# A minibinder on the helices and loops of a rice-tribe kinase

The surface this binder covers is part helix and part loop, with a largely nonpolar stretch bordered by charged and polar side chains. It belongs to a serine-threonine/tyrosine-protein kinase catalytic domain-containing protein from Oryzeae, and the sequence used may be only part of that protein. All structures and binding outcomes here are computational predictions, not measurements.

Target sequence: MKGHLTAKADVFAFGVVTLETVAGRLNTDNSLEESKIYLLEWVWSLYEKKQVLGIVDPRLKAFNPKEAMRVIHVALLCTQGSPHQ

Starting binder, 93 residues: MSLKQVKIAAKKFLSLAKKMSPSEQDKAGKIFAKLLFKMSLVDRVTFTLLFRILGKHDEELWSLGMSNLQYGDPNDDDEEVNKAVDEILKDVQ

Backbone model:
């Protein structure tokens, strides 16, 4: 497989899949309230309010908050990069 | 779970799903979700990333699995699903 531009696209997709997994939902879900339809917009809005742990799948009974924050931060960094680079 | 154990589980799930017919894909989605229900947050992330890499980005199976994770019943008592989940996880302990 070629690694140049596809590596950047893979990094972005990696970030999205990670956030989908953490939140337990797909990236787009039109059945949800407007502020949550697009996962990345919802995550960034909560991140700016220092409430981003609110995205964690409510069916997880327990999780380590420091680990969750670390995973979410890495995923957000992955989505900041341009897929073209 | 260790990284090695999660990788084994991901490979076993993908091998199982590959043998399933198109009419059995809903069951594959249920198995995917039930595996994740038994995993910690970090293990889920490791598993799903390995699933995407090793499974060559099978978007249909991904969507089925995630829909079952989001909207499925974690206490669903489907014997075939439960047996498959147990088989996938038995060698990772």
């Amino acid at each position: 497989m070629k690694g140049h531009l596809t590596a950047k696209a893979d990094v972005f997709a990696f970030g999205v899949v990670t956030l989908e997994t953490v939140a337990g939902r797909l990236n787009t879900d039109n059945s949800l309230e407007e502020s949550k339809i697009y996962l990345l917009e919802w995550v960034w809005s909560l991140y700016e309010k220092k409430q981003v742990l609110g995205i964690v799948d409510p069916r997880l009974k327990a999780f380590n908050p420091k680990e969750a924050m670390r995973v979410i931060h890495v995923a957000l960094l992955c989505t900041q990069g341009s897929p073209h680079q | 779970m260790s990284l090695k154990q999660v990788k084994i589980a991901a490979k076993k799930f993908l091998s199982l799903a590959k043998k399933m017919s198109p009419s059995e894909q809903d069951k594959a989605g249920k198995i995917f979700a039930k595996l994740l229900f038994k995993m910690s947050l970090v293990d889920r992330v490791t598993f799903t990333l390995l699933f995407r890499i090793l499974g060559k980005h099978d978007e249909e199976l991904w969507s089925l699995g995630m829909s079952n994770l989001q909207y499925g019943d974690p206490n669903d008592d489907d014997e075939e699903v439960n047996k498959a989940v147990d088989e996938i996880l038995k060698d990772v302990q």

Binder helix 3 lies across the target's helical residues F14, V17, T18, T21, V22, E67 and A68 and reaches loop residues D57, L60 and F63. Binder helix 4 meets the target's V17 and E20, the loop from G24 to S31, and R59.

Each candidate makes one or more substitutions in the working design, the best binder so far, and is judged against it.

## The helix 3 face and the end of helix 4

T48W is expected to hurt binding badly. The binder's T48, midway along helix 3, rests against target T21 and hydrogen-bonds to it. Tryptophan gives up both interactions and lies on target F14 and V17 instead. Some contacts form elsewhere, but binder V45 loses T21, and binder L49 and R52 lose V17. The large ring probably crowds its neighbours off the surface.

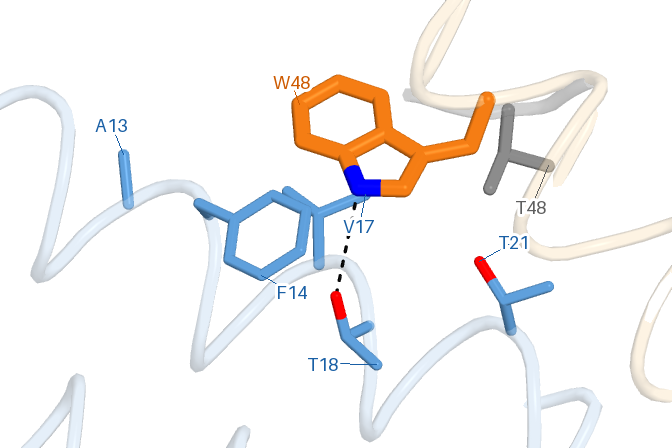
T48W beside target F14, V17 and T21, with the old side chain in gray, the new one in orange and target residues in blue. Each close-up shows one of several predicted models, with close polar atoms joined by dashes; the discussion ignores those that don't recur across predictions.

L69E/Q70Y is computed to be strongly unfavorable. In helix 4, binder L69 touches target G24, while Q70 lies against R25 and hydrogen-bonds to D29. Both also make backbone hydrogen bonds to target R59. The candidate has no reliable docked position, so its new contacts cannot be read and neither substitution can be singled out.

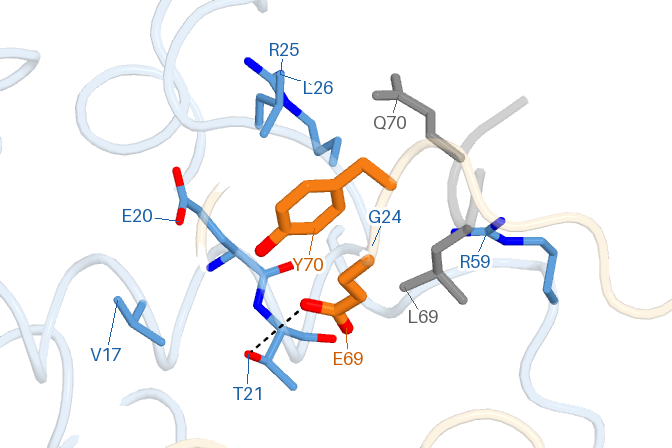
L69E/Q70Y near target G24, R25, L26 and R59.

L41Y is far inferior by the score. The binder's L41, early in helix 3, nestles among target V22, L60, F63 and A68. With tyrosine there, the model cannot place the binder with confidence. A plausible reason is that this nonpolar pocket has trouble accommodating a larger side chain tipped with a hydroxyl.

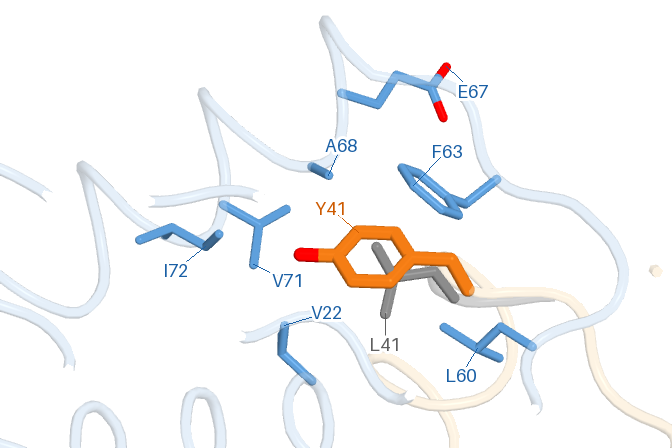
L41Y among target V22, L60, F63 and A68.

## Helix 3 along target V17 and T21

R52L is expected to hurt. Binder R52, further along helix 3, leans on target V17, and leucine does the same, while binder R44 gains a contact with T21. The contacts do not account for the decline, but a more hydrophobic residue is evidently no automatic gain here.

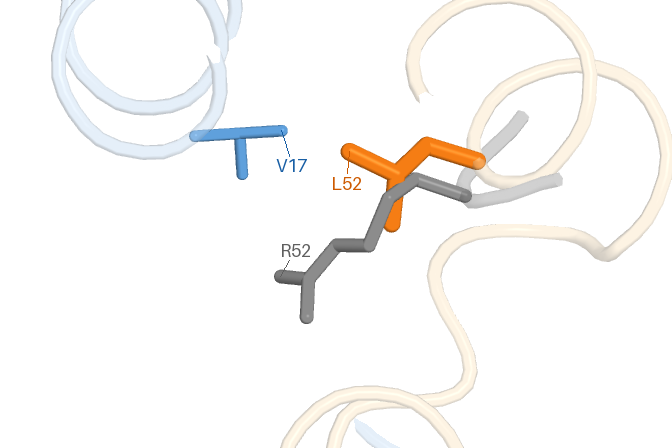
R52L next to target V17.

The pair L41Q/R52K is computed to be very unfavorable. Binder K52 keeps the contact with target V17. Q41 still touches target L60 and A68 and forms a backbone-to-backbone hydrogen bond with A62, but it loses V22 and F63. A polar amide in a nonpolar pocket is the likelier problem, although the lysine's share is not separated out.

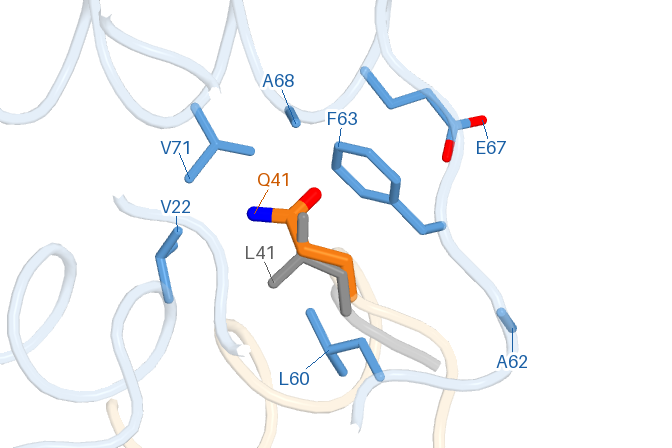
L41Q with target V22, L60, A62, F63 and A68.

K7E/T48S is superior by the score and becomes the working design. Binder position 7, in helix 1, has no lasting contact with the target as either lysine or glutamate. S48 sits against target T21 and hydrogen-bonds to it, just as threonine does. Dropping a methyl group might ease the fit, or the charge reversal might act indirectly. The contacts do not decide between these, so the gain belongs to the pair.

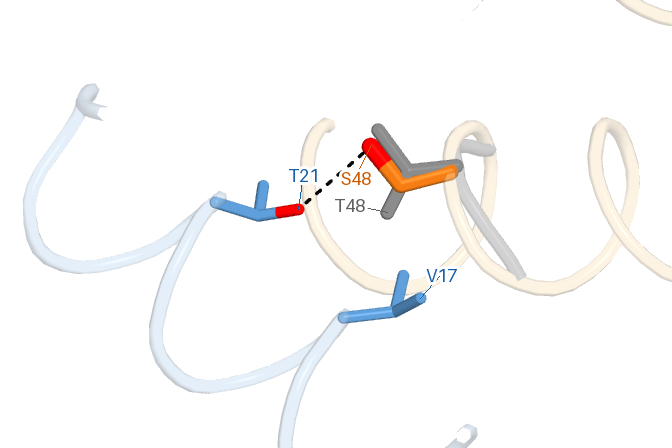
T48S facing target V17 and T21.

On this new background, R52E is computed to be unfavorable. Glutamate still reaches target V17 and binder G72 makes a backbone hydrogen bond to R59, but binder V45 loses touch with T21. That lost packing may contribute. Charge alone is an incomplete explanation, since neutral leucine also does worse than arginine.

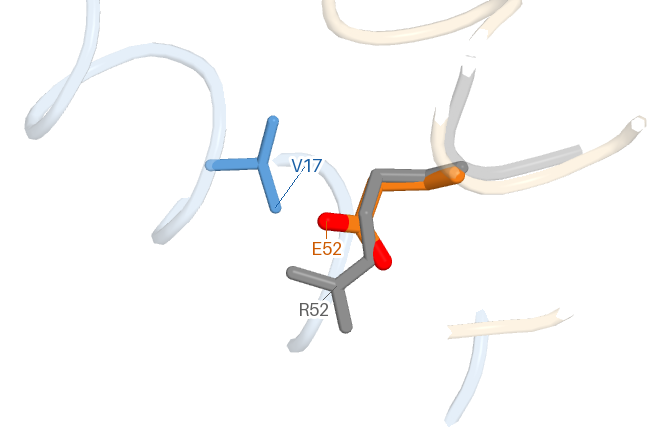
R52E next to target V17.

## Helix 1 and the middle of helix 4

K12R leaves the score essentially unchanged and is not kept. Neither side chain at this helix 1 position of the binder engages the target consistently. Exchanging one positive residue for another away from the interface would be expected to matter little.

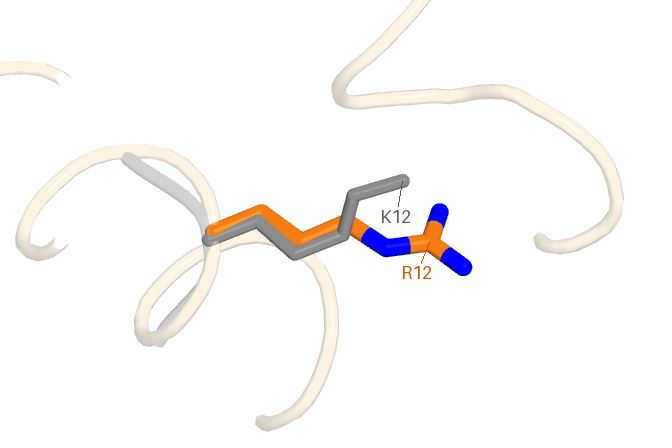
K12R, with no target residue near enough to be drawn.

A10V/M66I is computed to be about neutral, so the working design stands. Binder position 10, also in helix 1, stays clear of the target. In helix 4, binder M66 spans target E20, G24, R25 and L26, whereas the shorter, branched isoleucine reaches only R25 and L26. The backbone bond from binder G72 to target R59 appears here too. Some of methionine's reach therefore seems dispensable, at least in this pairing.

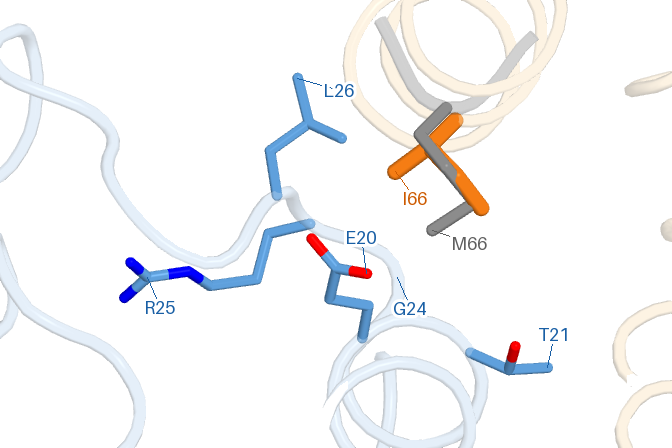
M66I against target E20, G24, R25 and L26.

## The two ends of helix 3

L41F/V42S is inferior by the score. Binder F41 retains target V22, F63 and A68, trades away L60, and extends to V56, E67 and V71. Binder S42 only grazes target E67, against which valine rests, and binder V45 loses both T18 and T21. The ring may lift the neighbouring turn of helix, or the smaller serine may leave it unsupported. Wider contact at one position can come with losses at the next.

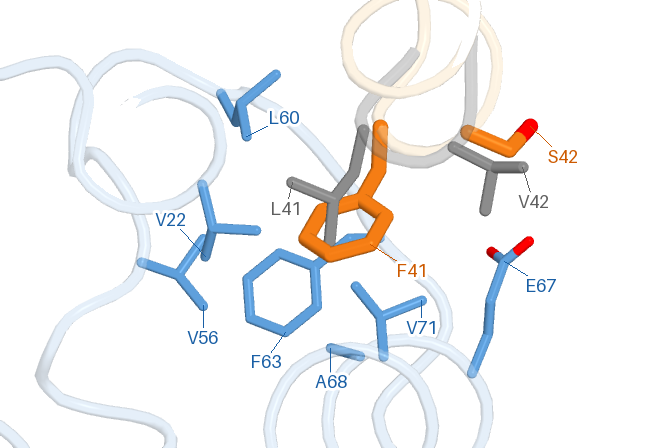
L41F/V42S among target V22, V56, L60, F63, E67, A68 and V71.

R52Y is expected to make little difference and is not adopted. Tyrosine keeps the binder's contact with target V17, and the backbone bond from binder G72 to target R59 forms. Every residue tried at position 52 touches V17, so that contact cannot explain their differences. Perhaps arginine and tyrosine share a useful length and a flat end group.

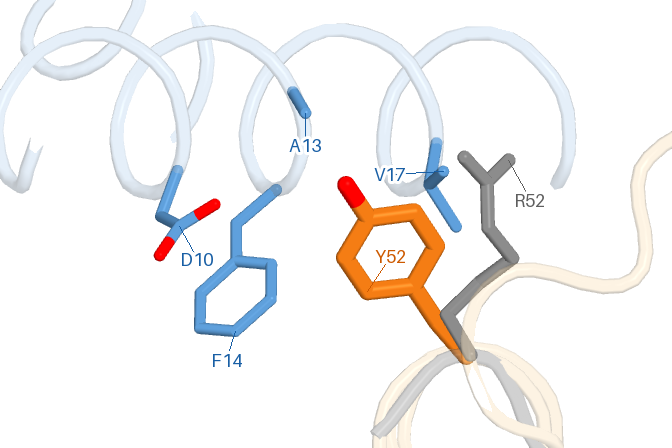
R52Y near target D10, A13, F14 and V17.

## The target's loops and the T21 helix

Q70R is expected to help, and it is carried into the working design. Glutamine at this helix 4 position lies against target R25 and hydrogen-bonds to D29. Arginine gives up both, settles against G24 and keeps the backbone bond to R59. Binder G72 also bonds to R59 through its backbone, while binder R44 loses target L60.

The long arginine may fit better over the glycine, which has no side chain to obstruct it. The G72 bond is unlikely to be the whole reason, because it also appears in candidates that bring no gain.

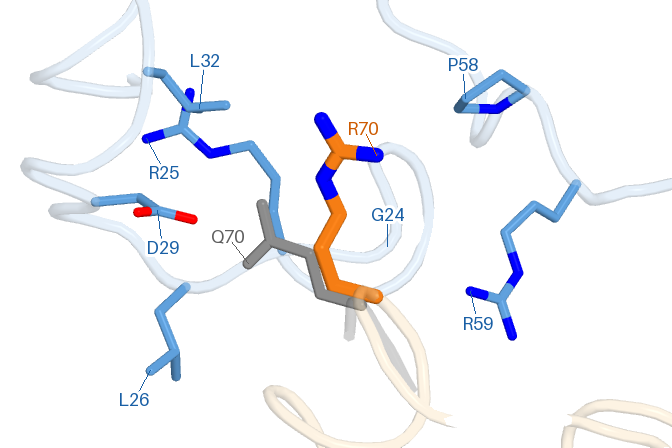
Q70R with target G24, R25, D29 and R59.

S48N/I53H is computed to be highly unfavorable. Binder N48 preserves the packing and hydrogen bond with target T21. Binder I53, which in the working design rests on target F14, becomes a histidine with no persistent contact. Elsewhere, binder R44 and R70 gain contacts and M66 loses target R25. Uncovering F14 is a plausible cost, but the bulkier asparagine could also contribute.

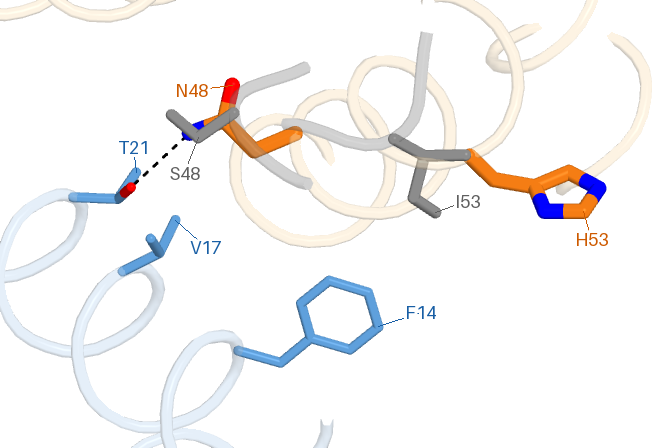
S48N/I53H opposite target F14, V17 and T21.

F37D is roughly level by the score and is not retained. Binder F37, in helix 2, lies against target R59. Aspartate makes no stable contact, despite carrying the opposite charge to that arginine. Meanwhile binder R70 touches target P58 and hydrogen-bonds to the backbone of A23. Either the ring contributes little or these new contacts offset its loss.

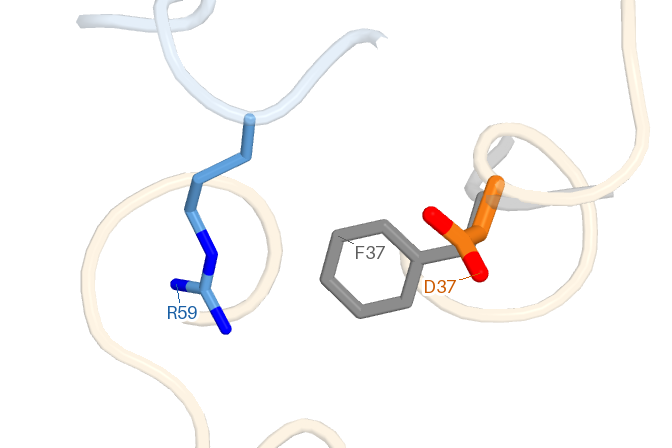
F37D near target R59.

L41K/S48T is expected to hurt severely. The working design has binder L41 in the pocket of target V22, L60, F63 and A68, and S48 bonded to T21, but this candidate yields no trustworthy binding arrangement. Threonine at 48 is compatible with docking in the starting binder, so suspicion falls mainly on lysine, whose charge would be costly to bury.

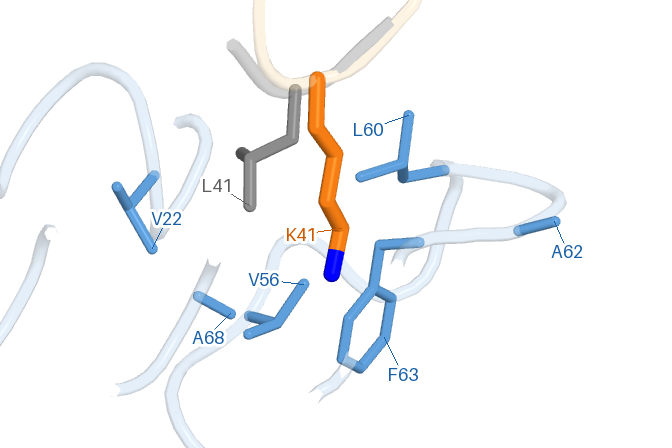
L41K near target V22, L60, F63 and A68, with the variant laid onto the earlier design's pose.

S63R/L69K is much inferior by the score. In helix 4, binder S63 only brushes target L26, and arginine makes fuller contact with it. Binder L69, by now only lightly touching target G24, D57 and R59, becomes a lysine that just skims L32. Binder R70 loses both G24 and its backbone bond to R59, and binder R52 loses target F14, suggesting that the binder shifts. Both candidates that put a charge at 69 fare very poorly, though each carries a second substitution.

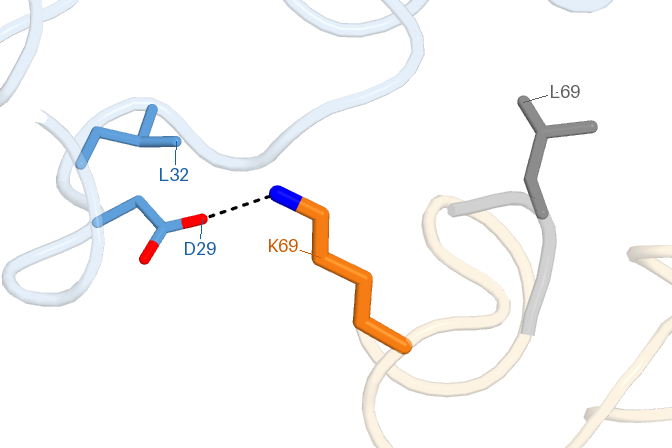
L69K near target D29 and L32, with the old binder laid onto the new pose.

## The whole interface

The best design overall carries K7E/T48S/Q70R. It is far superior to the starting binder by the score, and its interface is modelled with confidence.

Final sequence: MSLKQVEIAAKKFLSLAKKMSPSEQDKAGKIFAKLLFKMSLVDRVTFSLLFRILGKHDEELWSLGMSNLRYGDPNDDDEEVNKAVDEILKDVQ

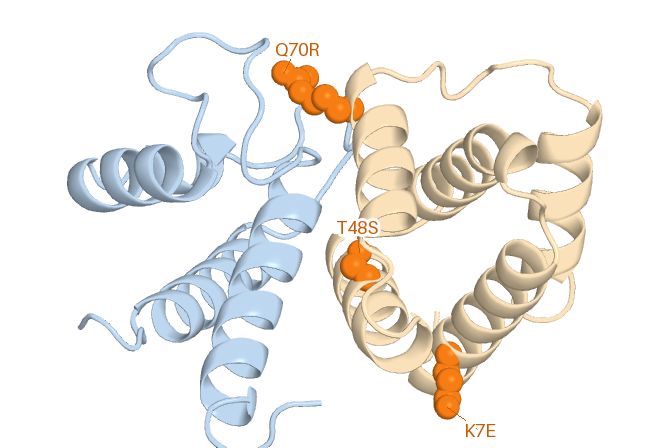
The final complex, with the target in pale blue, the binder in pale orange and the side chains that differ from the start as orange spheres.

The predictions favor a closely fitted, mostly nonpolar face on binder helix 3. Leucine is preferred at 41, in the pocket of target V22, L60, F63 and A68. Binder V42 rests on target E67, V45 covers T18, T21 and V71, L49 covers F14 and V17, and I53 adds to the cover of F14. Position 48 suits a small hydroxyl side chain that bonds to target T21, with serine favored in combination with binder E7. At 52, arginine and tyrosine do about equally well.

On helix 4, the predictions favor arginine at 70, against target G24, with the backbones of binder R70 and G72 bonded to target R59. Binder M66 lies along the neighbouring loop, where isoleucine appears tolerable. The modelled interface also has a salt bridge from binder R44 to target D57 and hydrogen bonds from W62 to E20 and from Y71 to D29 and S31, though no substitution tests these.

The predictions argue against tyrosine at 41, tryptophan at 48, and leucine or glutamate at 52. Evidence from paired substitutions also cautions against glutamine, lysine or phenylalanine at 41, a charge at 69, and changes that pull position 53 away from target F14.